# Nanobody variants against a VOC family protein

The target is a VOC family protein from Alphaproteobacteria.

Target sequence: MESARPHGIFVWNELNTRDIAGAKAFYAATLGWTFEAMPIEGGADYCIIRHGETRVGGIFVLDGPEFDGVPEHWFSYIAVDDVDARAATVAEAGGAVLRPAFDIAGVGRIAIIRDSRGAVSGWITPAM

Starting nanobody, numbered sequentially along the chain: DVQLVESGGGLVQPGGSLRLSCAASGFISSISIMGWFRQAPGKEREFIGGIYLILDYIYYAVSVKGRFTISRDNSKNTLYLQMNSLRPEDTAVYYCAALTVIPMMNGVRKMYWGQGTLVTVSS

Modelled complex:
């Protein structure tokens, strides 16, 4: 068997905020982060967070009335070897699959998982 | 595509209660928010509340907080809106909505709408 895909490690973090400018100012001042706009077809740019040359995460915009009341938060993604197989073990372990696995072209296959204590994260099998 | 079908609208007296249902079908695995909007005659469409599926978190607009309750069934394909203590100003067409968002691709968003169900609150 060749070496497995990354498994059980955090691979991306996403700030969910409605105040992009305020968030940028805060983290630039406190952590020295810089920001890169990545164009997205048909929508607003995705904000990449950098520390030096390293992309450390991104910013998701809570924009629109449908997000009124959603709290500001950080959301983490954990790489898993096979998200379908791993998600199938969640209910027996006391968790829940909040969003069944789906593909994002060029990124990977993602499920949204709540653990046995209520903490929520994204599990991703990255695209090869 | 996502398809949404509302039901449960009708005529109710002030102070009464009504429960709306929204059945979702199609490509539902991509939905990030399921929620309710309403539109009174001559008014702009107003967000009422929804479920943010990323966090499994239910939230409400200030105008209906405490009077309306959102829930879903075990399949998570049907969203409910329980409306209590109804007032004449709650008269509107109520729309179920679903927002699809691709994580890490902030600008790729699509809102899907049902056809609406009329709620009339009057004597």
């Amino acid at each position: 068997m060749e070496s497995a895909r990354p498994h059980g490690i955090f691979v991306w973090n996403e700030l969910n905020t409605r105040d992009i400018a305020g968030a940028k100012a805060f983290y630039a001042a406190t952590l020295g982060w810089t920001f890169e706009a990545m164009p997205i077809e048909g929508g607003a740019d995705y904000c990449i967070i950098r520390h030096g040359e390293t992309r450390v995460g991104g910013i998701f915009v809570l924009d629109g009335p449908e997000f009124d009341g959603v709290p500001e938060h950080w959301f983490s993604y954990i790489a898993v070897d096979d998200v379908d197989a791993r998600a199938a073990t969640v209910a027996e372990a006391g968790g829940a699959v909040l969003r069944p696995a789906f593909d994002i072209a060029g990124v990977g296959r993602i499920a949204i998982i709540r653990d046995s204590r209520g903490a929520v994260s994204g599990w991703i099998t990255p695209a090869m | 595509d996502v398809q949404l079908v509302e039901s449960g609208g009708g005529l109710v007296q002030p102070g009464g209660s009504l429960r709306l249902s929204c059945a979702a079908s199609g490509f539902i695995s991509s939905i990030s928010i399921m929620g309710w909007f309403r539109q009174a005659p001559g008014k702009e469409r107003e967000f009422i509340g929804g479920i943010y599926l990323i966090l499994d978190y239910i939230y409400y607009a200030v105008s209906v907080k405490g009077r309306f309750t959102i829930s879903r069934d075990n399949s998570k394909n049907t969203l409910y809106l329980q409306m209590n203590s109804l007032r004449p100003e709650d008269t509107a067409v109520y729309y179920c909505a679903a927002l699809t968002v691709i994580p890490m691709m902030n600008g790729v968003r699509k809102m899907y709408w049902g056809q609406g169900t009329l709620v009339t609150v009057s004597s």

Every verdict on binding here is computed from predicted structures, and nothing is measured.

## CDR2 and its neighboring loops

Does Leu53Ile improve binding over the starting design, our initial template? No, predicted binding is on a par. In CDR2, Leu53 only grazes the target's Leu98, while isoleucine rests against it. The closer hydrophobic contact brings no clear benefit, so the template stays.

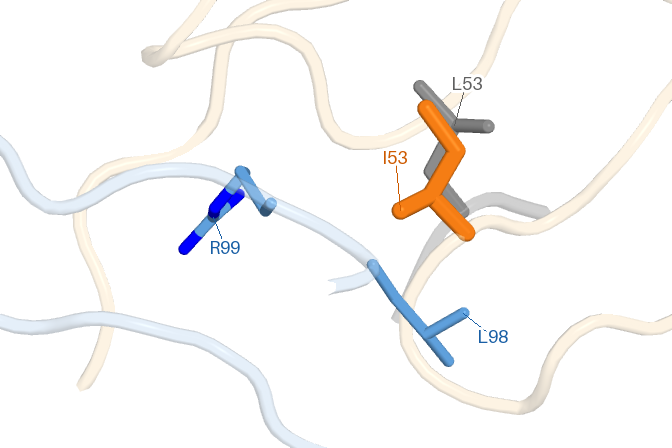
Leu53Ile beside target Leu98 and Arg99, with the old side chain gray, the new one orange and target residues blue. In every panel, a dashed line is a polar contact in that particular model; the text follows the consensus of the predictions, so the two can differ.

Would Ser30Glu, Leu55Gly and Met105Leu disrupt binding? Yes, predicted binding drops sharply, and the changes are discarded. In the template, Ser30's backbone hydrogen-bonds to target Arg99, Leu55 lies against target Pro71 and His73, and Met105 makes only glancing contact. Glycine would remove Leu55's packing, but the variant cannot be placed reliably, so the cause is uncertain.

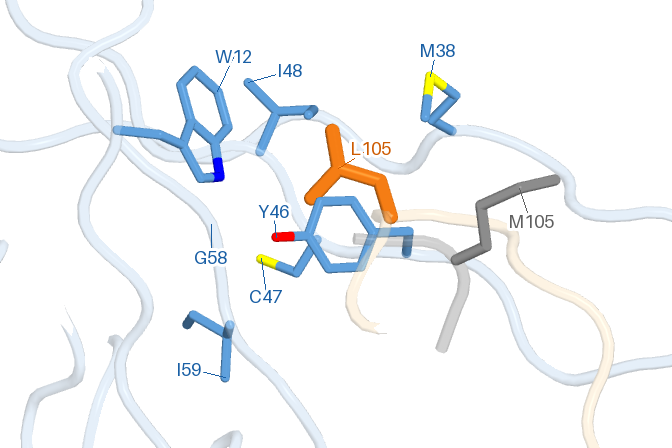
Met105Leu, overlaid on the template's pose, near target Trp12, Met38 and Tyr46.

Should Ile54Leu with Met104Phe be a priority to make? Yes, predicted binding rises, and this becomes the template. Leu54 keeps contact with target Phe75 but loses Ile112. In CDR3, Phe104 gives up a backbone hydrogen bond to target Glu14, keeps Trp12 and Tyr77, and adds Val107 and Ile110. A ring plausibly suits this hydrophobic pocket, though the step cannot separate the two changes.

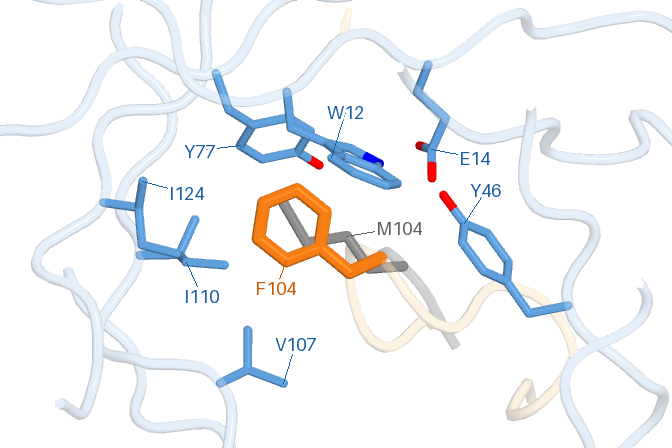
Met104Phe among target Trp12, Tyr77, Val107 and Ile110.

## Along CDR3

Is a colleague right that Asn106Met with Arg109Tyr binds more poorly than the template? Yes, the prediction agrees, and neither is kept. Both original residues touch target Phe60, and Arg109 hydrogen-bonds to the backbone of target Val61. Met106 merely brushes target Ile40 and Tyr109 finds no lasting partner, so the loop probably loses an anchor.

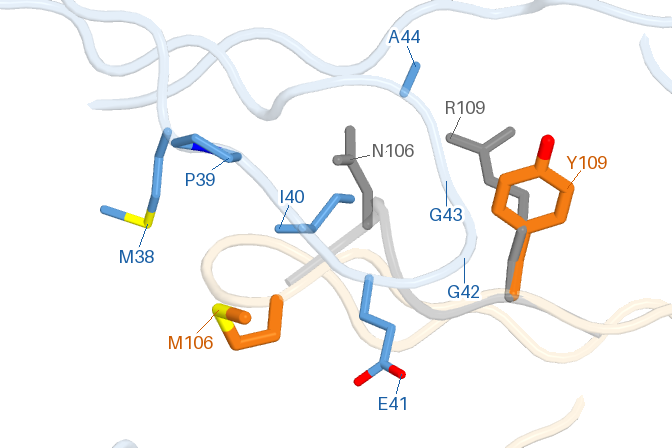
Asn106Met and Arg109Tyr near target Ile40 and Glu41, with the old binder overlaid on the new pose.

How does binding shift, if at all, with Phe104Met, Asn106Leu and Gly107Asp? No shift is predicted, and the template stands. Met104 regains the backbone bond to target Glu14. Leu106 moves from target Phe60 to Ile104 and Val107, while Asp107 meets target Tyr46 and Phe60. These gains may offset losses, including Met105's contact with target Ile40.

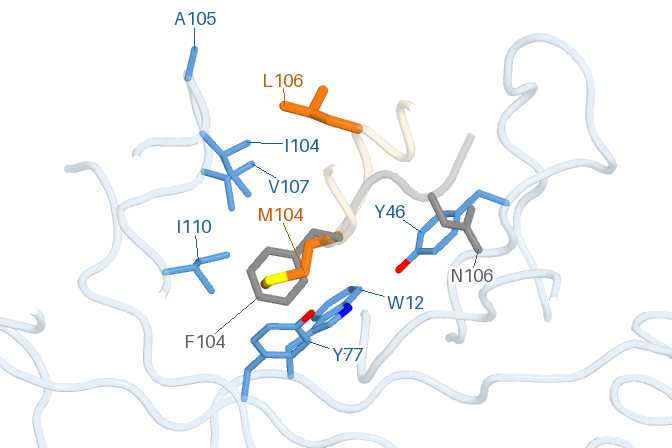
Phe104Met and Asn106Leu with target Trp12, Tyr77, Ile104 and Val107.

Does Phe104Met with Asn106Gly improve on the template? No, modelled binding is level, so neither is adopted. Met104 again sits against target Trp12 and Tyr77, while Gly106 loses the contact with target Phe60. The loop seems to compensate: Arg109 trades its hydrogen bond to target Val61 for a backbone bond with Glu41, which the binder's Val108 also touches.

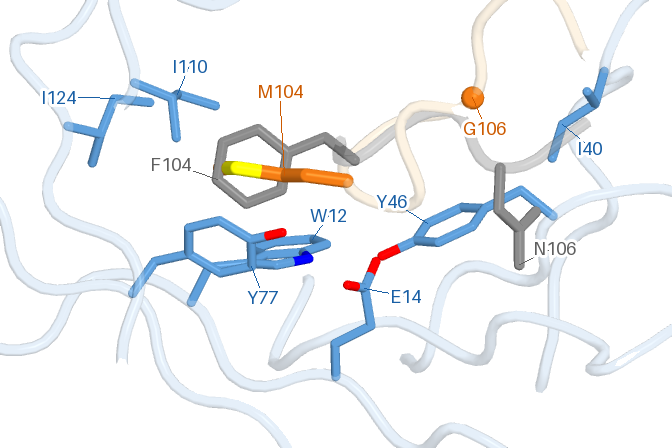
Phe104Met and Asn106Gly with target Trp12, Glu14, Ile40 and Tyr77.

Would Gly107Leu and Arg109Pro disrupt binding? Yes, predicted binding declines, and the pair is dropped. Position 107 only skims the target before and after. Proline loses Arg109's contacts with target Phe60 and Val61 and may also restrict the loop. New contacts elsewhere in CDR3 apparently fail to make up the difference.

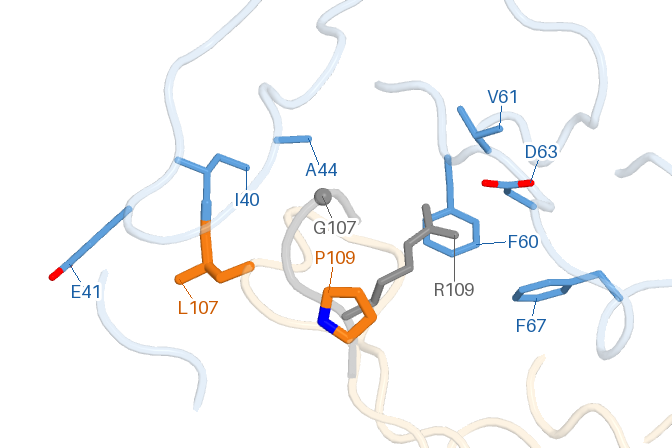
Arg109Pro and Gly107Leu near target Ile40, Glu41, Phe60 and Val61.

## Around target Arg99 and the CDR3 pocket

Should Ser29Phe, Leu53Ile and Ile102Ser be prioritized? No, predicted binding falls steeply, and the template stays. Its Ser29 and Leu53 both engage target Arg99, and its Ile102 meets target Ile104. Added bulk at 29 or lost hydrophobic contact at 102 could be responsible, but the variant has no trustworthy pose to show which.

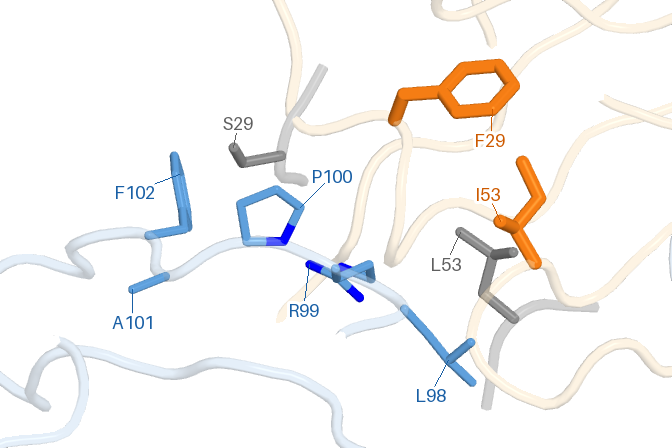
Ser29Phe and Leu53Ile, overlaid on the template's pose, beside target Leu98, Arg99 and Phe102.

Is it true that Met105Lys binds more poorly than the template? No, it is predicted to bind more strongly and becomes the new template. Met105 rests on target Ile40, whereas lysine hardly reaches it, and Ser30's backbone bond to target Arg99 disappears. The contacts do not explain this gain.

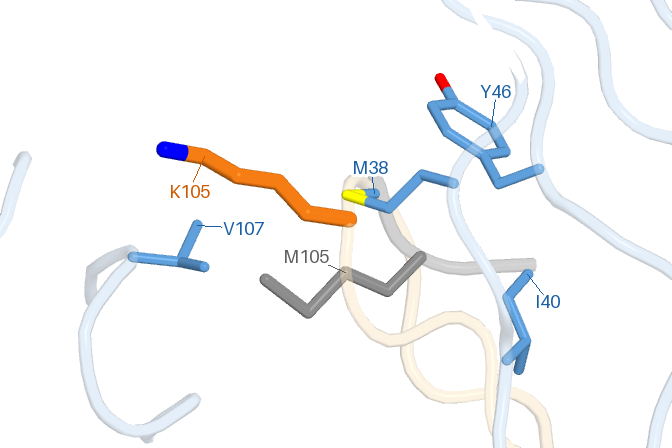
Met105Lys near target Met38, Ile40 and Tyr46.

How does binding move with Leu53Ile and Phe104Met? It holds steady in the prediction, so the template is unchanged. Ile53 keeps target Arg99 and adds Leu98 and Ile112, while Met104 keeps target Trp12, Tyr77 and Val107 but loses Ile110. Both sites seem tolerant of these hydrophobic swaps.

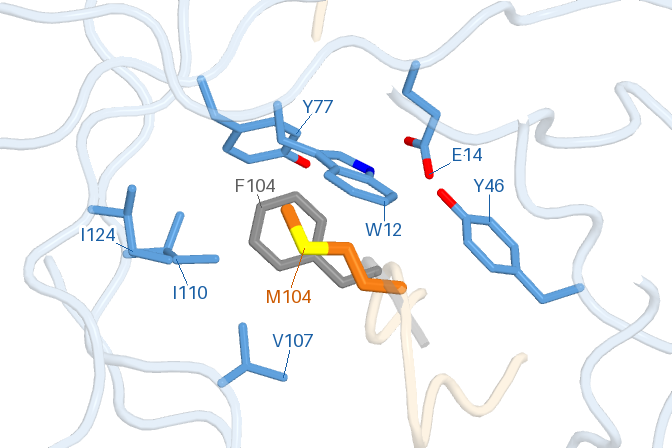
Phe104Met among target Trp12, Tyr77, Val107 and Ile110.

## CDR1 and the polar contacts of CDR2

Does Ser29Pro with Asp56Asn improve binding? No, predicted binding declines greatly, and both are rejected. Ser29 hydrogen-bonds to target Arg99 and Pro100, and Asp56 forms a salt bridge with target Arg114. Proline lacks serine's hydrogen-bond donors and asparagine lacks the charge, so either could matter. No dependable pose emerges to settle it.

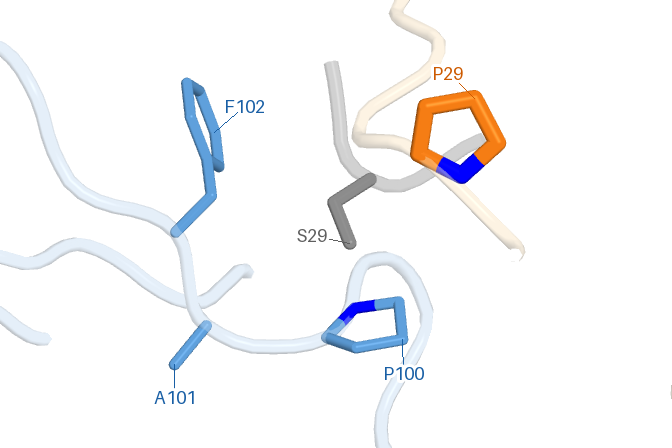
Ser29Pro, overlaid on the template's pose, beside target Pro100, Ala101 and Phe102.

Would Ser29Gly, Ile31Thr and Val101Glu disrupt binding? Yes, severely in the model, so none is kept. Ser29 and Ile31 bond through their backbones to target Arg99, and Val101 touches target Phe60. None of their replacements holds a stable contact. A looser CDR1, or a charge beside the aromatic ring, could explain the loss.

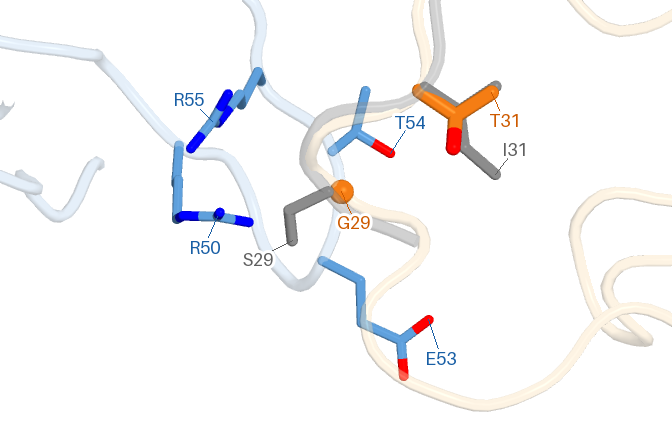
Ser29Gly and Ile31Thr near target Arg50, Glu53 and Arg55, with the old binder overlaid on the new pose.

Should Tyr59Ser be high on the list to make? No, set it aside, as predicted binding falls far below the template's. Tyr59 hydrogen-bonds to the backbone of target Glu66 and lies along the stretch from Glu66 to Val70. Serine is probably too short for either role, and the variant cannot be positioned with confidence.

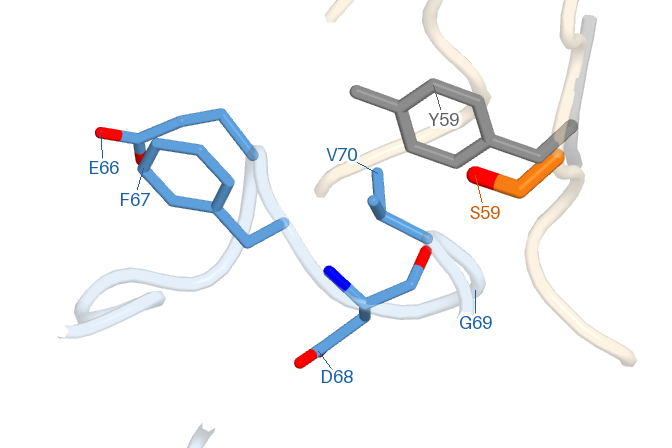
Tyr59Ser, overlaid on the template's pose, against target Glu66 through Val70.

Is a colleague right to expect poorer binding from Phe27Tyr, Asp56Asn and Leu99Phe? Yes, the predicted loss is large, and the template remains. Position 27 loses target Phe102, position 99 slips from target Phe67 to Glu66, and Asn56 only grazes target Arg114. Both variants lacking this salt bridge fare badly, which suggests it matters, though neither isolates it.

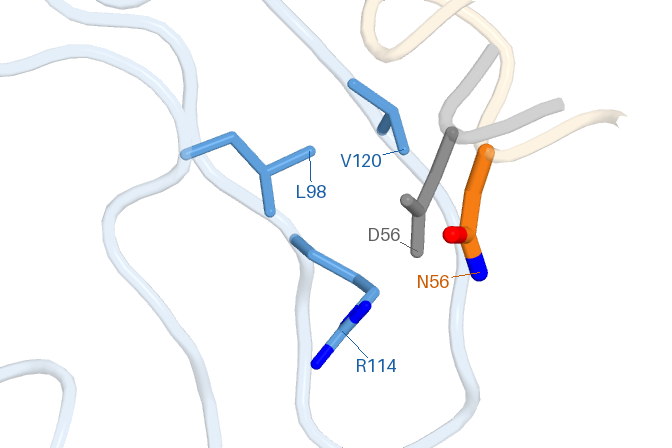
Asp56Asn with target Leu98, Arg114 and Val120.

Which way, if any, does Ser29Met shift binding? Downward in the prediction, so serine stays. Methionine preserves the backbone bond to target Arg99 and the contacts with Pro100 and Phe102, but loses the hydrogen bond to Pro100's backbone. Serine's small hydroxyl side chain therefore seems useful here.

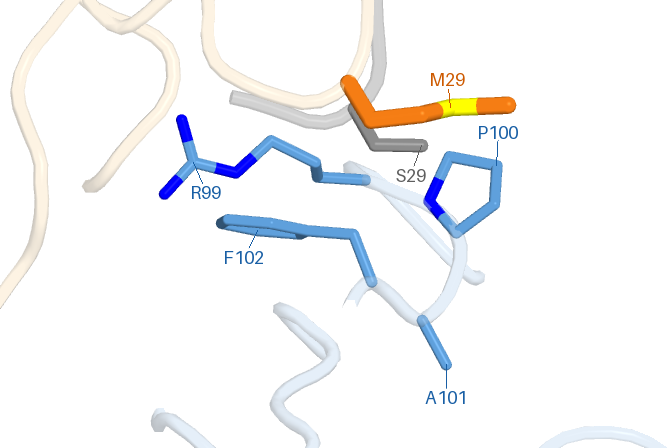
Ser29Met beside target Arg99, Pro100 and Phe102.

## The target's Leu98 and Trp12 patches

Does Leu53Ile alone improve on the present template? No, computed binding is comparable, and leucine stays. Either isomer lies against target Arg99. The binder's Ser32 loses its hydrogen bond to that arginine at no evident cost.

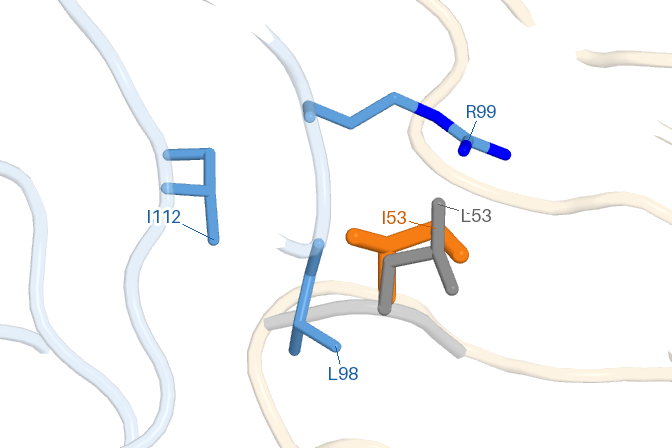
Leu53Ile with target Leu98, Arg99 and Ile112.

Would Ser32Arg, Leu53Trp and Phe104Met disrupt binding? No, they enhance predicted binding, and all three enter the template. Arg32 exchanges serine's bond to target Arg99 for light contact with Asn16, Phe60 and Tyr77. Trp53 spans target Leu98 and Arg99, and neighboring Leu54 gains target His73 and Ile112. Met104 stays in its pocket but loses target Ile110. Broader CDR2 packing may help, but no single change can be credited.

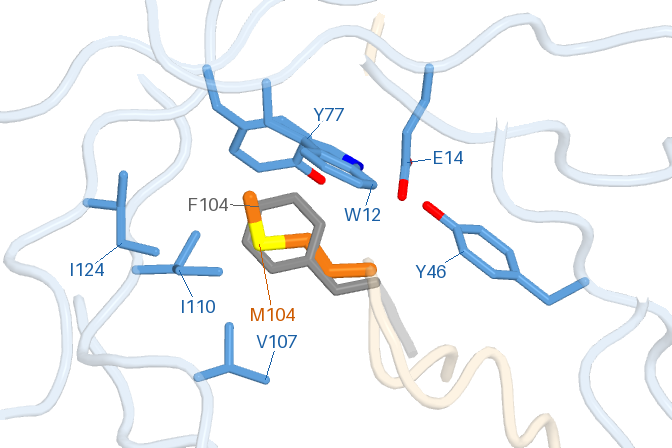
Phe104Met with target Trp12, Tyr77, Val107 and Ile110.

Should Trp53Ile with Met104Phe take priority? There is no particular reason, since predicted binding is about the same, and the template stands. Ile53 still covers target Leu98 and Arg99, and Phe104 adds target Tyr46 and Ile110. Tryptophan thus looks dispensable, which hints that Arg32 contributes to the previous gain despite its sparse contacts.

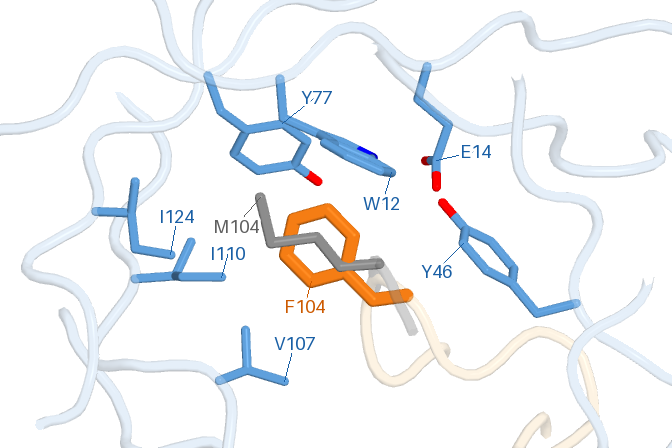
Met104Phe among target Trp12, Tyr46, Tyr77 and Ile110.

## The whole interface

The best design carries Ser32Arg, Leu53Trp, Ile54Leu and Met105Lys. It is predicted to bind far better than the start, with a confidently modelled interface.

Its sequence: DVQLVESGGGLVQPGGSLRLSCAASGFISSIRIMGWFRQAPGKEREFIGGIYWLLDYIYYAVSVKGRFTISRDNSKNTLYLQMNSLRPEDTAVYYCAALTVIPMKNGVRKMYWGQGTLVTVSS

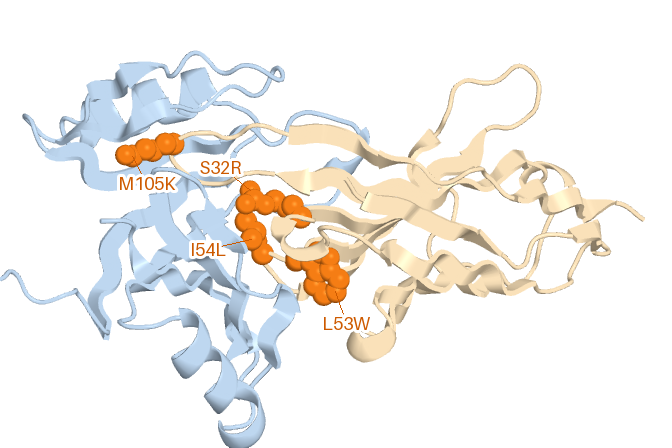
The final complex, with the target pale blue, the binder pale orange and side chains that differ from the start as orange spheres.

The predictions most clearly favor keeping tyrosine at binder position 59, along target Glu66 to Val70, and serine at 29, bonded to the backbone of target Pro100. With less certainty, because these positions change only in combination, they favor an acidic residue at 56 facing target Arg114, arginine at 109 reaching target Phe60 and Val61, and hydrophobic residues at 55, 101 and 102.

Binder positions 53 and 104 accept each hydrophobic side chain tried: leucine, isoleucine or tryptophan beside target Leu98 and Arg99, and methionine or phenylalanine against target Trp12 and Tyr77. Lysine is favored over methionine at 105 for reasons the contacts leave open, while Arg32 and Leu54 are supported only as parts of improved combinations.

The predictions argue against shrinking Tyr59 or replacing Ser29, and against combinations that neutralize Asp56, remove Arg109, or put glycine or polar residues at the hydrophobic contacts.